The target is a TusE/DsrC/DsvC family sulfur relay protein from a Gammaproteobacteria bacterium.

Target sequence: MTNIEQNTSYSPTGNNDSSDRAREVENWNIEQLMHNADQHGVDISDHHLDVIHFLRDYYVENGWPKKTHELTRLLDKKFKHIGGKRYLHQLFPQGPLTQGAQLAGLPALYNVVDRSFGTAH

Starting nanobody, numbered sequentially along the chain: DVQLVESGGGVVQPGGSLRLSCVASGYSLFVSAAGWYRQAPGKEREKVAHITVVDETDYADSAKGRFTISRDESKNTVYLQMNSLRPEDTAAYYCRARDLSRGLDYWGQGTLVTVSS

Computed backbone of the complex, before any changes:
């Protein structure tokens, strides 16, 4: 269950439906990703691409959850087969939500604690 | 290039079972919204099953309780397990993958399912 209550999500740019959010992020592509990752010393693997694709489509479909730990739990569950949260922090040392959203061309999440351990505040 | 290839269709008696597979190349079915659609001769294509980005599933009323959509990350594959098949399930079945952030849909070529005595 990803949506327990109707008011459990937000868009930092005020885009309240999925078509507006898709338009908001449509100018991202793999060439931009590879350029940004190279400039920040990140060697993009297929697992990075999977996480980035997940975050992009999740945001378009749902917006960000107001309780950021819900997204952390979803990532851990979705990618459990490759090691979950621990492995995600190896892929994204500055945090899978913070660094992942930045590389994915998505708006930043509010109050993220992204060190693999804490609650978001 | 994105390519989706369905397989697993065939001829089966009423009450029987089939498992359809949809294998992707050039696109990840594990992290995307995906679904199965079908089209009987002379009818419009209709949704049968859908799986969201977060693995929530949804089914047409005609499929509930009999069909199950699932996926396998290691094979980049989405499945439709079809049980208790009926003659009205006879159709070409199509896999759909959605790139929600780009507003793109990808479709397979279809696999034929025939349910007859």
């Amino acid at each position: 269950m990803t949506n327990i209550e109707q008011n459990t999500s937000y868009s930092p740019t005020g885009n309240n439906d999925s078509s507006d959010r898709a338009r908001e992020v449509e100018n991202w592509n793999i060439e931009q990703l590879m350029h940004n990752a190279d400039q920040h010393g990140v060697d993009i693997s297929d697992h990075h691409l999977d996480v980035i694709h997940f975050l992009r489509d999740y945001y378009v479909e749902n917006g960000w959850p107001k309780k950021t730990h819900e997204l952390t739990r979803l990532l851990d569950k979705k990618f459990k087969h490759i090691g979950g949260k621990r492995y995600l922090h190896q892929l994204f040392p500055q945090g899978p939500l913070t660094q992942g959203a930045q590389l994915a061309g998505l708006p930043a999440l509010y109050n993220v604690v992204d060190r693999s351990f804490g609650t978001a505040h | 290039d994105v390519q989706l290839v369905e397989s697993g269709g065939g001829v089966v008696q009423p009450g029987g079972s089939l498992r359809l597979s949809c294998v992707a190349s050039g696109y990840s079915l594990f992290v995307s919204a995906a679904g199965w659609y079908r089209q009987a001769p002379g009818k419009e294509r209709e949704k049968v099953a859908h799986i969201t980005v977060v693995d929530e599933t949804d089914y047409a009323d005609s499929a509930k309780g009999r069909f199950t959509i699932s996926r396998d990350e290691s094979k980049n594959t989405v499945y439709l397990q079809m049980n208790s098949l009926r003659p009205e399930d006879t159709a070409a079945y199509y896999c759909r993958a959605r790139d929600l952030s780009r507003g793109l849909d990808y479709w397979g070529q279809g696999t034929l399912v025939t349910v007859s005595s």

All structures and changes in binding described here are computed predictions, with no measurement to confirm them.

## Trial 1: F30L/T52M/L100D

In the binder, Phe30 (CDR1) lies against target Lys78, Phe79 and His81, Thr52 (CDR2) against target Glu61, and Leu100 (CDR3) against target Asp57, Val60 and Glu61. The result is a predicted loss, and the starting design remains the baseline. The binder docks differently, with Asp100 hydrogen bonding to target Leu97 and Thr98. A carboxylate probably suits the original acidic patch poorly.

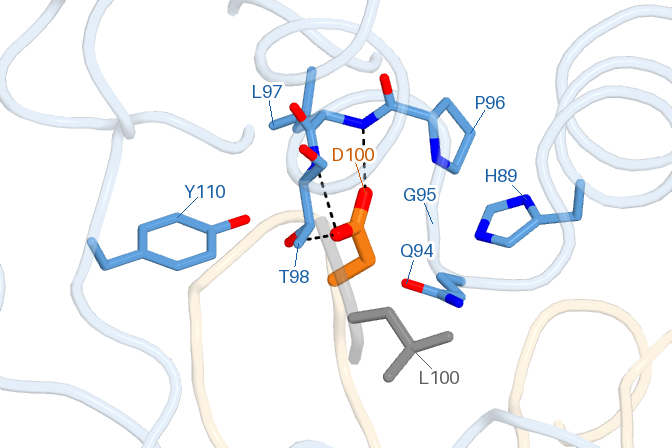
L100D near target Gly95 to Thr98 and Tyr110, with the old binder overlaid on the new pose (old side chain gray, new orange, target blue). Throughout, dashed lines are the polar contacts of just the one model drawn; the text counts only contacts that most of the models share.

## Trial 2: Y27L/V54N

Binder Tyr27 (CDR1) packs against and hydrogen bonds to target His53, while binder Val54 (CDR2) rests on target Phe54 and Tyr58. This variant is expected to be a much weaker binder, and no reliable pose emerges. Leucine lacks the ring and hydroxyl, and asparagine brings polarity to an aromatic surface; either could be responsible.

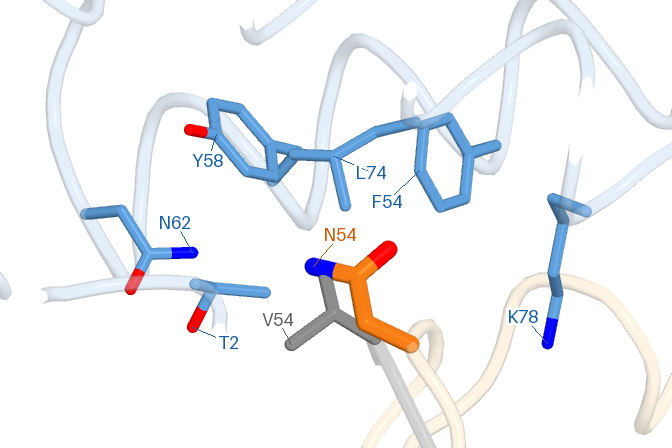
V54N overlaid on the baseline pose, near target Phe54, Tyr58 and Leu74.

## Trial 3: E56I/R98P

Binder Glu56 (CDR2) has no steady contact, and binder Arg98 (CDR3) only grazes target Asp57. The pair is predicted to diminish binding sharply. Neither position gains a contact, but binder Leu100 loses its backbone hydrogen bond to target Asp57, suggesting that proline distorts CDR3.

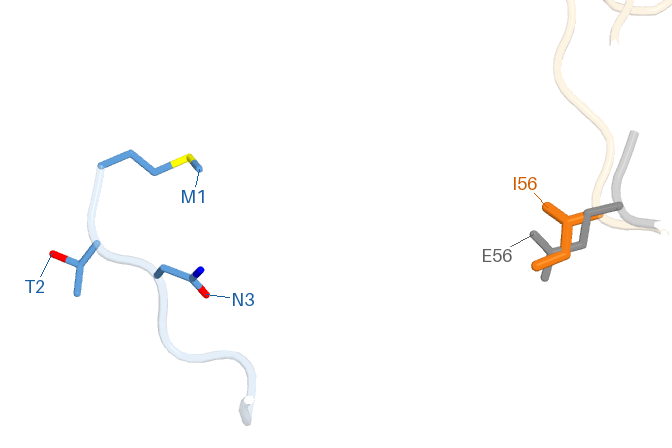
E56I beside target Met1, Thr2 and Asn3.

## Trial 4: S101Y/R102N

In the binder's CDR3, Ser101 hydrogen bonds to target Arg56 and Asp57, whereas Arg102 has no regular partner. A large predicted loss follows. The pose shifts, placing Tyr101 on target Ile30 and Leu49. New hydrogen bonds form elsewhere, but the salt bridge from binder Asp55 to target Lys78 breaks. Tyrosine may be too bulky for serine's place.

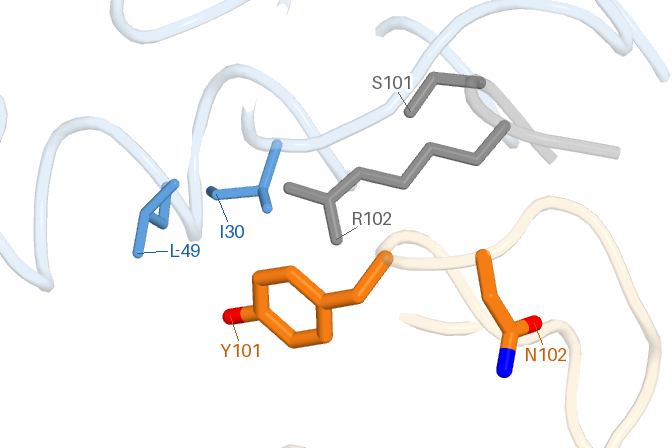
S101Y/R102N with target Ile30 and Leu49, the old binder overlaid on the new pose.

## Trial 5: Y27N/R102F

These mutations replace the binder's Tyr27, which lies against target His53, and its unengaged Arg102. By the model, the variant is far less likely to bind, and its placement is uncertain. Losing the aromatic contact is a plausible cause, shared with trial 2, though neither trial isolates it.

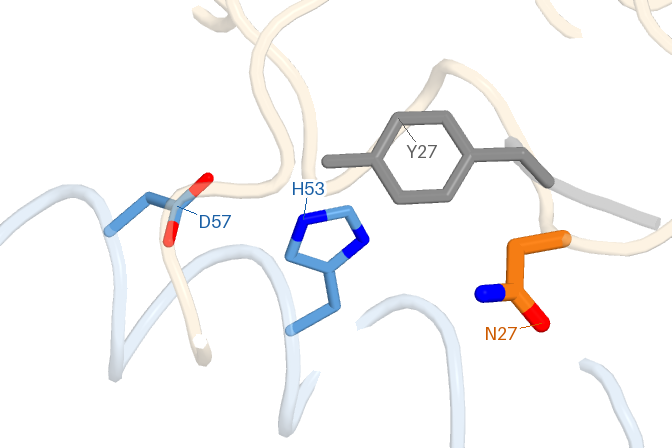
Y27N overlaid on the baseline pose, beside target His53 and Asp57.

## Trial 6: S32N/T52D

Binder Ser32 (CDR1) brushes target His53, and binder Thr52 sits against target Glu61. Predicted binding falls steeply, leaving no dependable pose. Aspartate at 52 would face another carboxylate, so repulsion is a reasonable explanation, although Asn32 may contribute.

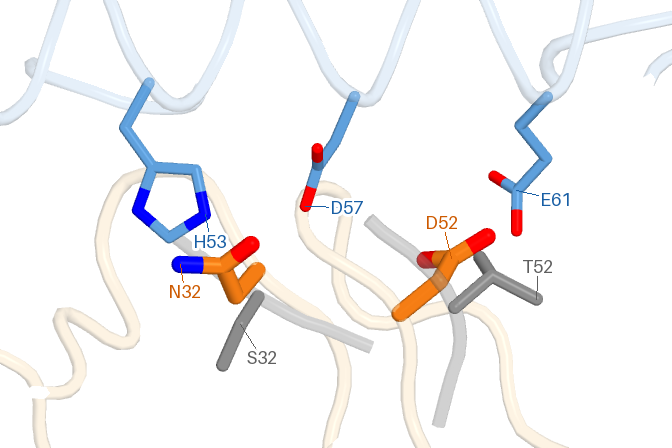
S32N/T52D overlaid on the baseline pose, with target His53, Asp57 and Glu61.

## Trial 7: A33P/D105E

Binder Ala33 (CDR1) makes glancing contact with target Glu61, and binder Asp105 (CDR3) has no steady partner. Predicted binding is essentially unchanged, so the baseline stays. Pro33 skims target Asp57 and Glu61, while Glu105 remains unengaged. Both positions seem peripheral enough to tolerate these substitutions.

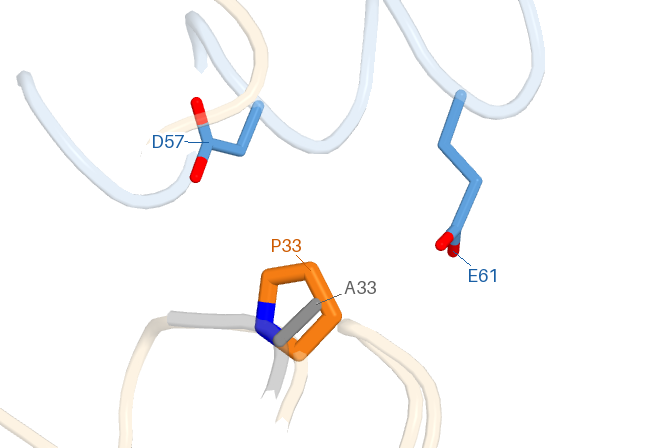
A33P next to target Asp57 and Glu61.

## Trial 8: T52A/V54W

Both mutations fall in the binder's CDR2, where Thr52 meets target Glu61 and Val54 meets target Phe54 and Tyr58. The outcome is a large predicted loss, without a convincing pose. Tryptophan may overfill the space that valine occupies, and alanine removes a hydroxyl that could help shape the loop.

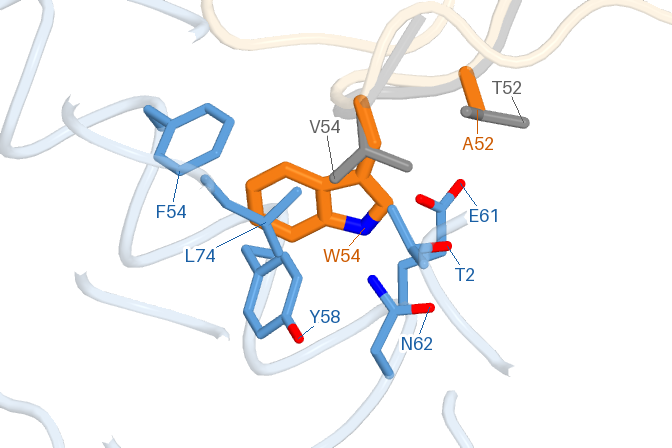
V54W/T52A overlaid on the baseline pose, near target Phe54, Tyr58 and Glu61.

## Trial 9: V54Y/S101R

Larger side chains replace binder Val54, on target Phe54 and Tyr58, and binder Ser101, bonded to target Arg56 and Asp57. The variant is expected to bind much more weakly and cannot be placed reliably. Crowding is plausible at both sites, and Arg101 would also bring positive charge near target Arg56.

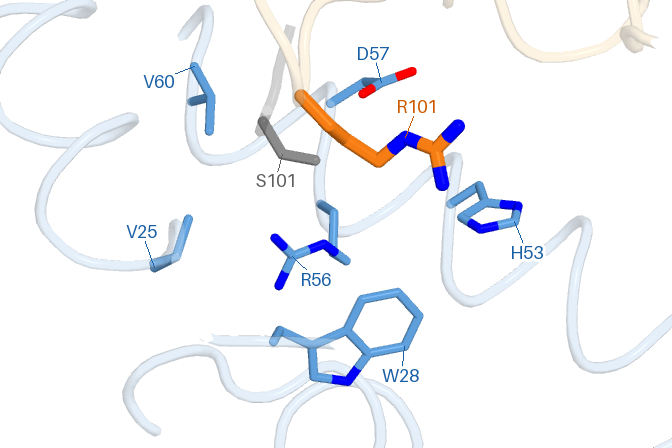
S101R among target His53, Arg56, Asp57 and Val60.

## Trial 10: D55T/E56R

In CDR2, binder Asp55 forms a salt bridge with target Lys78, while neighboring binder Glu56 has no lasting contact. The model rates binding as far less likely and settles on no clear pose. Threonine cannot keep the salt bridge, and arginine makes the loop more positive near that lysine; both may hurt.

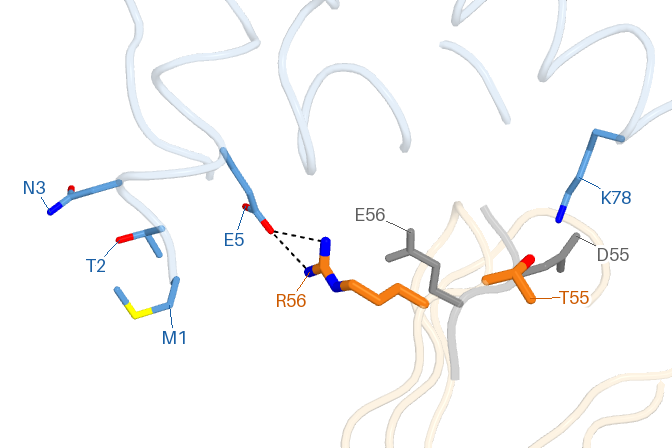
D55T/E56R with target Lys78 and the target's N-terminal residues.

## Trial 11: R98Q/G103R

In the binder's CDR3, Arg98 lightly touches target Asp57, and Gly103 has no steady contact. The pair is predicted to boost binding and becomes the baseline. Gln98 still only grazes target Asp57, but Arg103 packs on target Ala22 and forms a salt bridge with Glu26. This extension of the interface probably outweighs the nearby like charge of target Arg23, though Gln98 may also help.

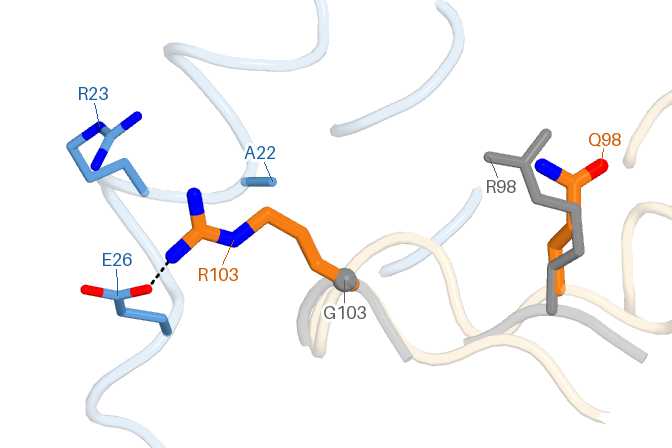
G103R/R98Q with target Ala22, Arg23 and Glu26.

## Trial 12: F30S/T52P/R103H

Binder Phe30 covers target Lys78, Phe79 and His81, binder Thr52 contacts target Glu61, and binder Arg103 pairs with target Glu26. A large predicted loss results, with no trustworthy pose. Each mutation has a possible cost: serine gives up aromatic packing, proline constrains CDR2, and histidine is shorter than arginine and mostly neutral.

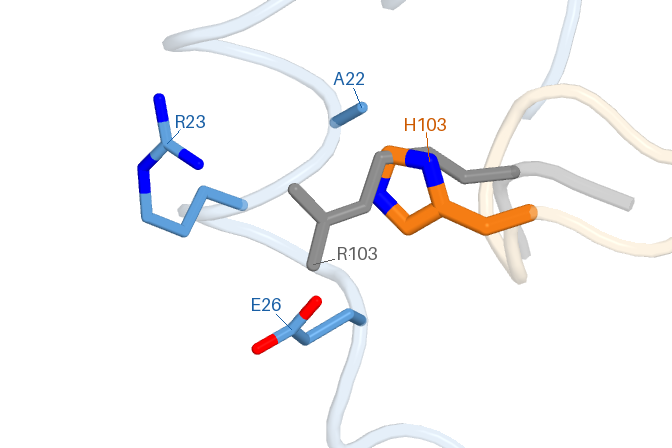
R103H near target Ala22, Arg23 and Glu26.

## Trial 13: S101Y/R103K

Binder Ser101 engages target Arg56 and Asp57, while binder Arg103 reaches target Ala22 and Glu26. This is expected to be a far weaker binder, and its pose is unresolved. Lysine keeps the charge, so suspicion falls mainly on Tyr101, which also appears in trial 4. Whether Lys103 would work alone is unknown.

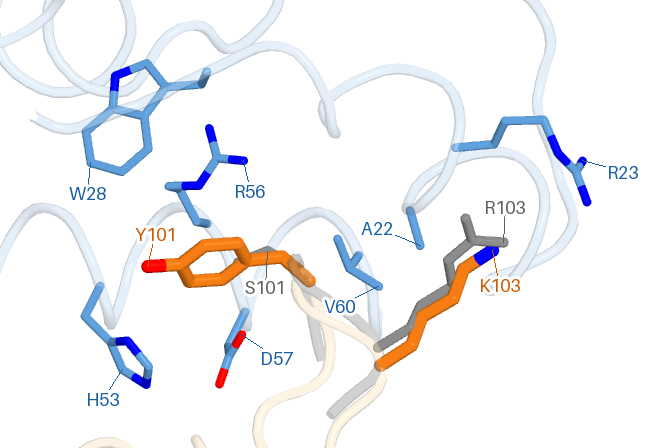
S101Y/R103K with target Ala22, Arg23, Arg56 and Asp57.

## Trial 14: S32E/D99E

Binder Ser32 skims target His53, and binder Asp99 (CDR3) sits near the like charge of target Asp57. The mutations are predicted to diminish binding greatly, and no firm pose remains. Adding one carboxylate and lengthening another probably increases repulsion from target Asp57.

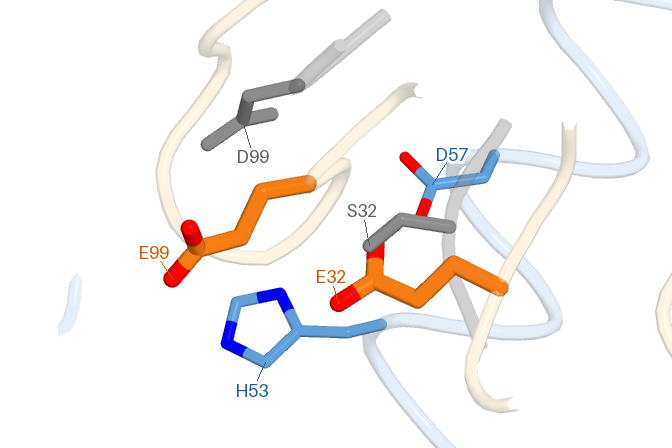
S32E/D99E beside target His53 and Asp57.

## Trial 15: F30W/V31Q

In the binder's CDR1, Phe30 packs on target Lys78, Phe79 and His81, with a backbone hydrogen bond to that lysine. Binder Val31 touches target His53, Phe54 and Phe79. The combination yields a predicted gain and is carried forward.

Trp30 loses the backbone bond but keeps the packing and extends it to target Asp50. Gln31 hydrogen bonds to target His53 and the backbone of Asp50, and binder Ser28 gains a hydrogen bond to target Asp50. Broader coverage around that aspartate probably explains the gain, though neither mutation is tested alone.

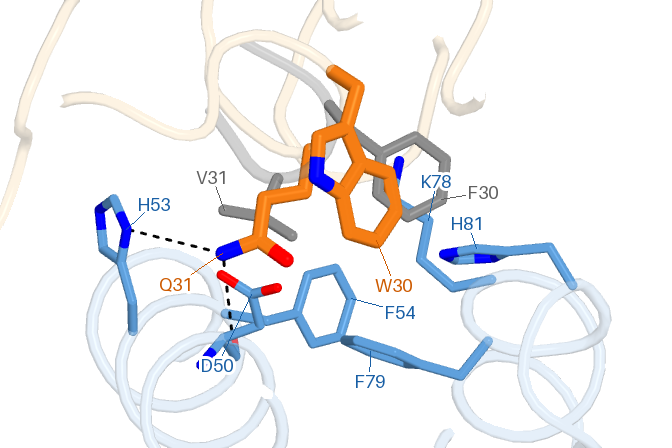
V31Q/F30W among target Asp50, His53, Phe54, Lys78, Phe79 and His81.

## Trial 16: Q31I/T52S/R102K

Binder Gln31 hydrogen bonds to target Asp50 and His53, binder Thr52 rests against target Glu61, and binder Arg102 has no steady contact. By the model, the variant is more likely to bind, and it becomes the baseline.

Ile31 packs on target Asp50, His53, Phe54 and Lys78. Binder Trp30 gains a backbone hydrogen bond to target Lys78, while binder Val53 loses its own. Ser52 only brushes target Glu61, and Lys102 stays unengaged. A snug nonpolar fit at 31 may be worth more than glutamine's hydrogen bonds, but the three contributions cannot be separated.

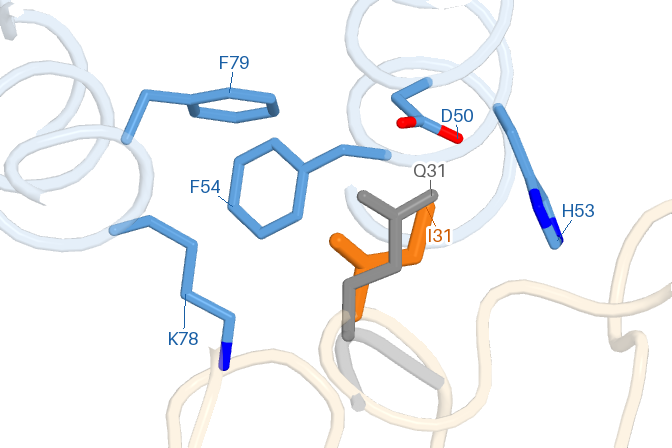
Q31I with target Asp50, His53, Phe54, Lys78 and Phe79.

## Trial 17: W30Q/V53K

Binder Trp30 spans target Asp50, Lys78, Phe79 and His81, and binder Val53 (CDR2) nestles against target Phe54, Asp57, Tyr58 and Glu61. The pair brings a large predicted loss and no credible pose. Glutamine gives up the broad ring, while lysine may be too long and too charged for a partly aromatic site, despite the acids nearby.

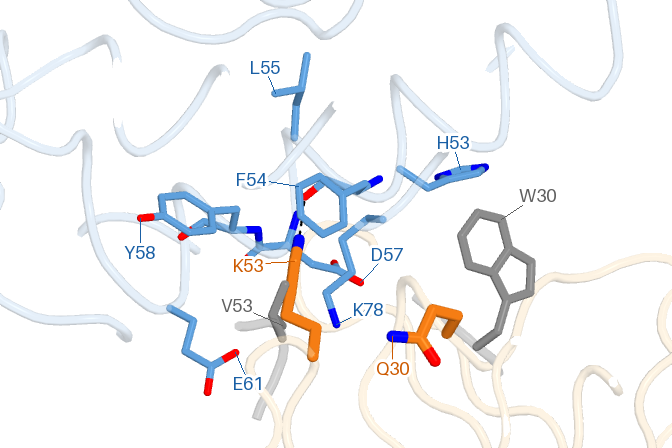
V53K/W30Q near target Phe54, Asp57, Tyr58, Glu61 and Lys78.

## The best design and what the target favors

The best design comes from trial 16 and carries F30W/V31I/T52S/R98Q/R102K/G103R. It is expected to be a much stronger binder than the starting nanobody, and its interface is modelled with confidence.

Final sequence: DVQLVESGGGVVQPGGSLRLSCVASGYSLWISAAGWYRQAPGKEREKVAHISVVDETDYADSAKGRFTISRDESKNTVYLQMNSLRPEDTAAYYCRAQDLSKRLDYWGQGTLVTVSS

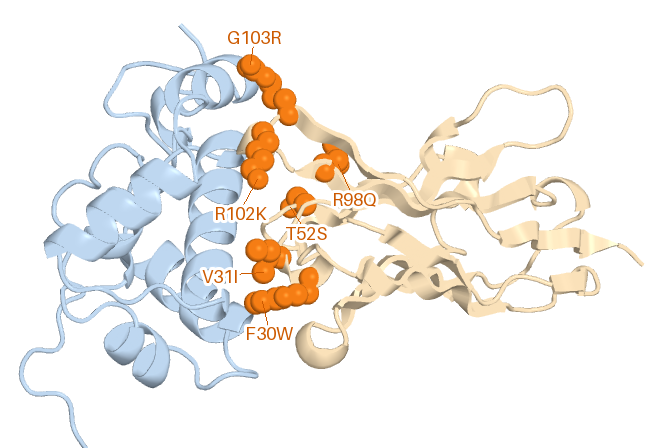
The final complex, with the target pale blue, the binder pale orange and side chains that differ from the start as orange spheres.

The predictions favor a binder that covers the target helix from Asp50 to Glu61 and the patch formed by Lys78, Phe79 and His81. In CDR1, that means aromatic rings at 27 and 30, with isoleucine at 31 against target His53 and Phe54. In CDR2, they favor serine or threonine at 52, compact valines at 53 and 54 against target Tyr58, and Asp55 paired with target Lys78. In CDR3, Leu100 and a small, polar Ser101 hold target Asp57, while Arg103 reaches target Glu26.

The predictions argue against extra negative charge near target Asp57 and Glu61, bulky residues at binder positions 54 and 101, proline at 98, and giving up the CDR1 rings or either salt bridge. Because every trial combines mutations, each single-position preference remains an inference.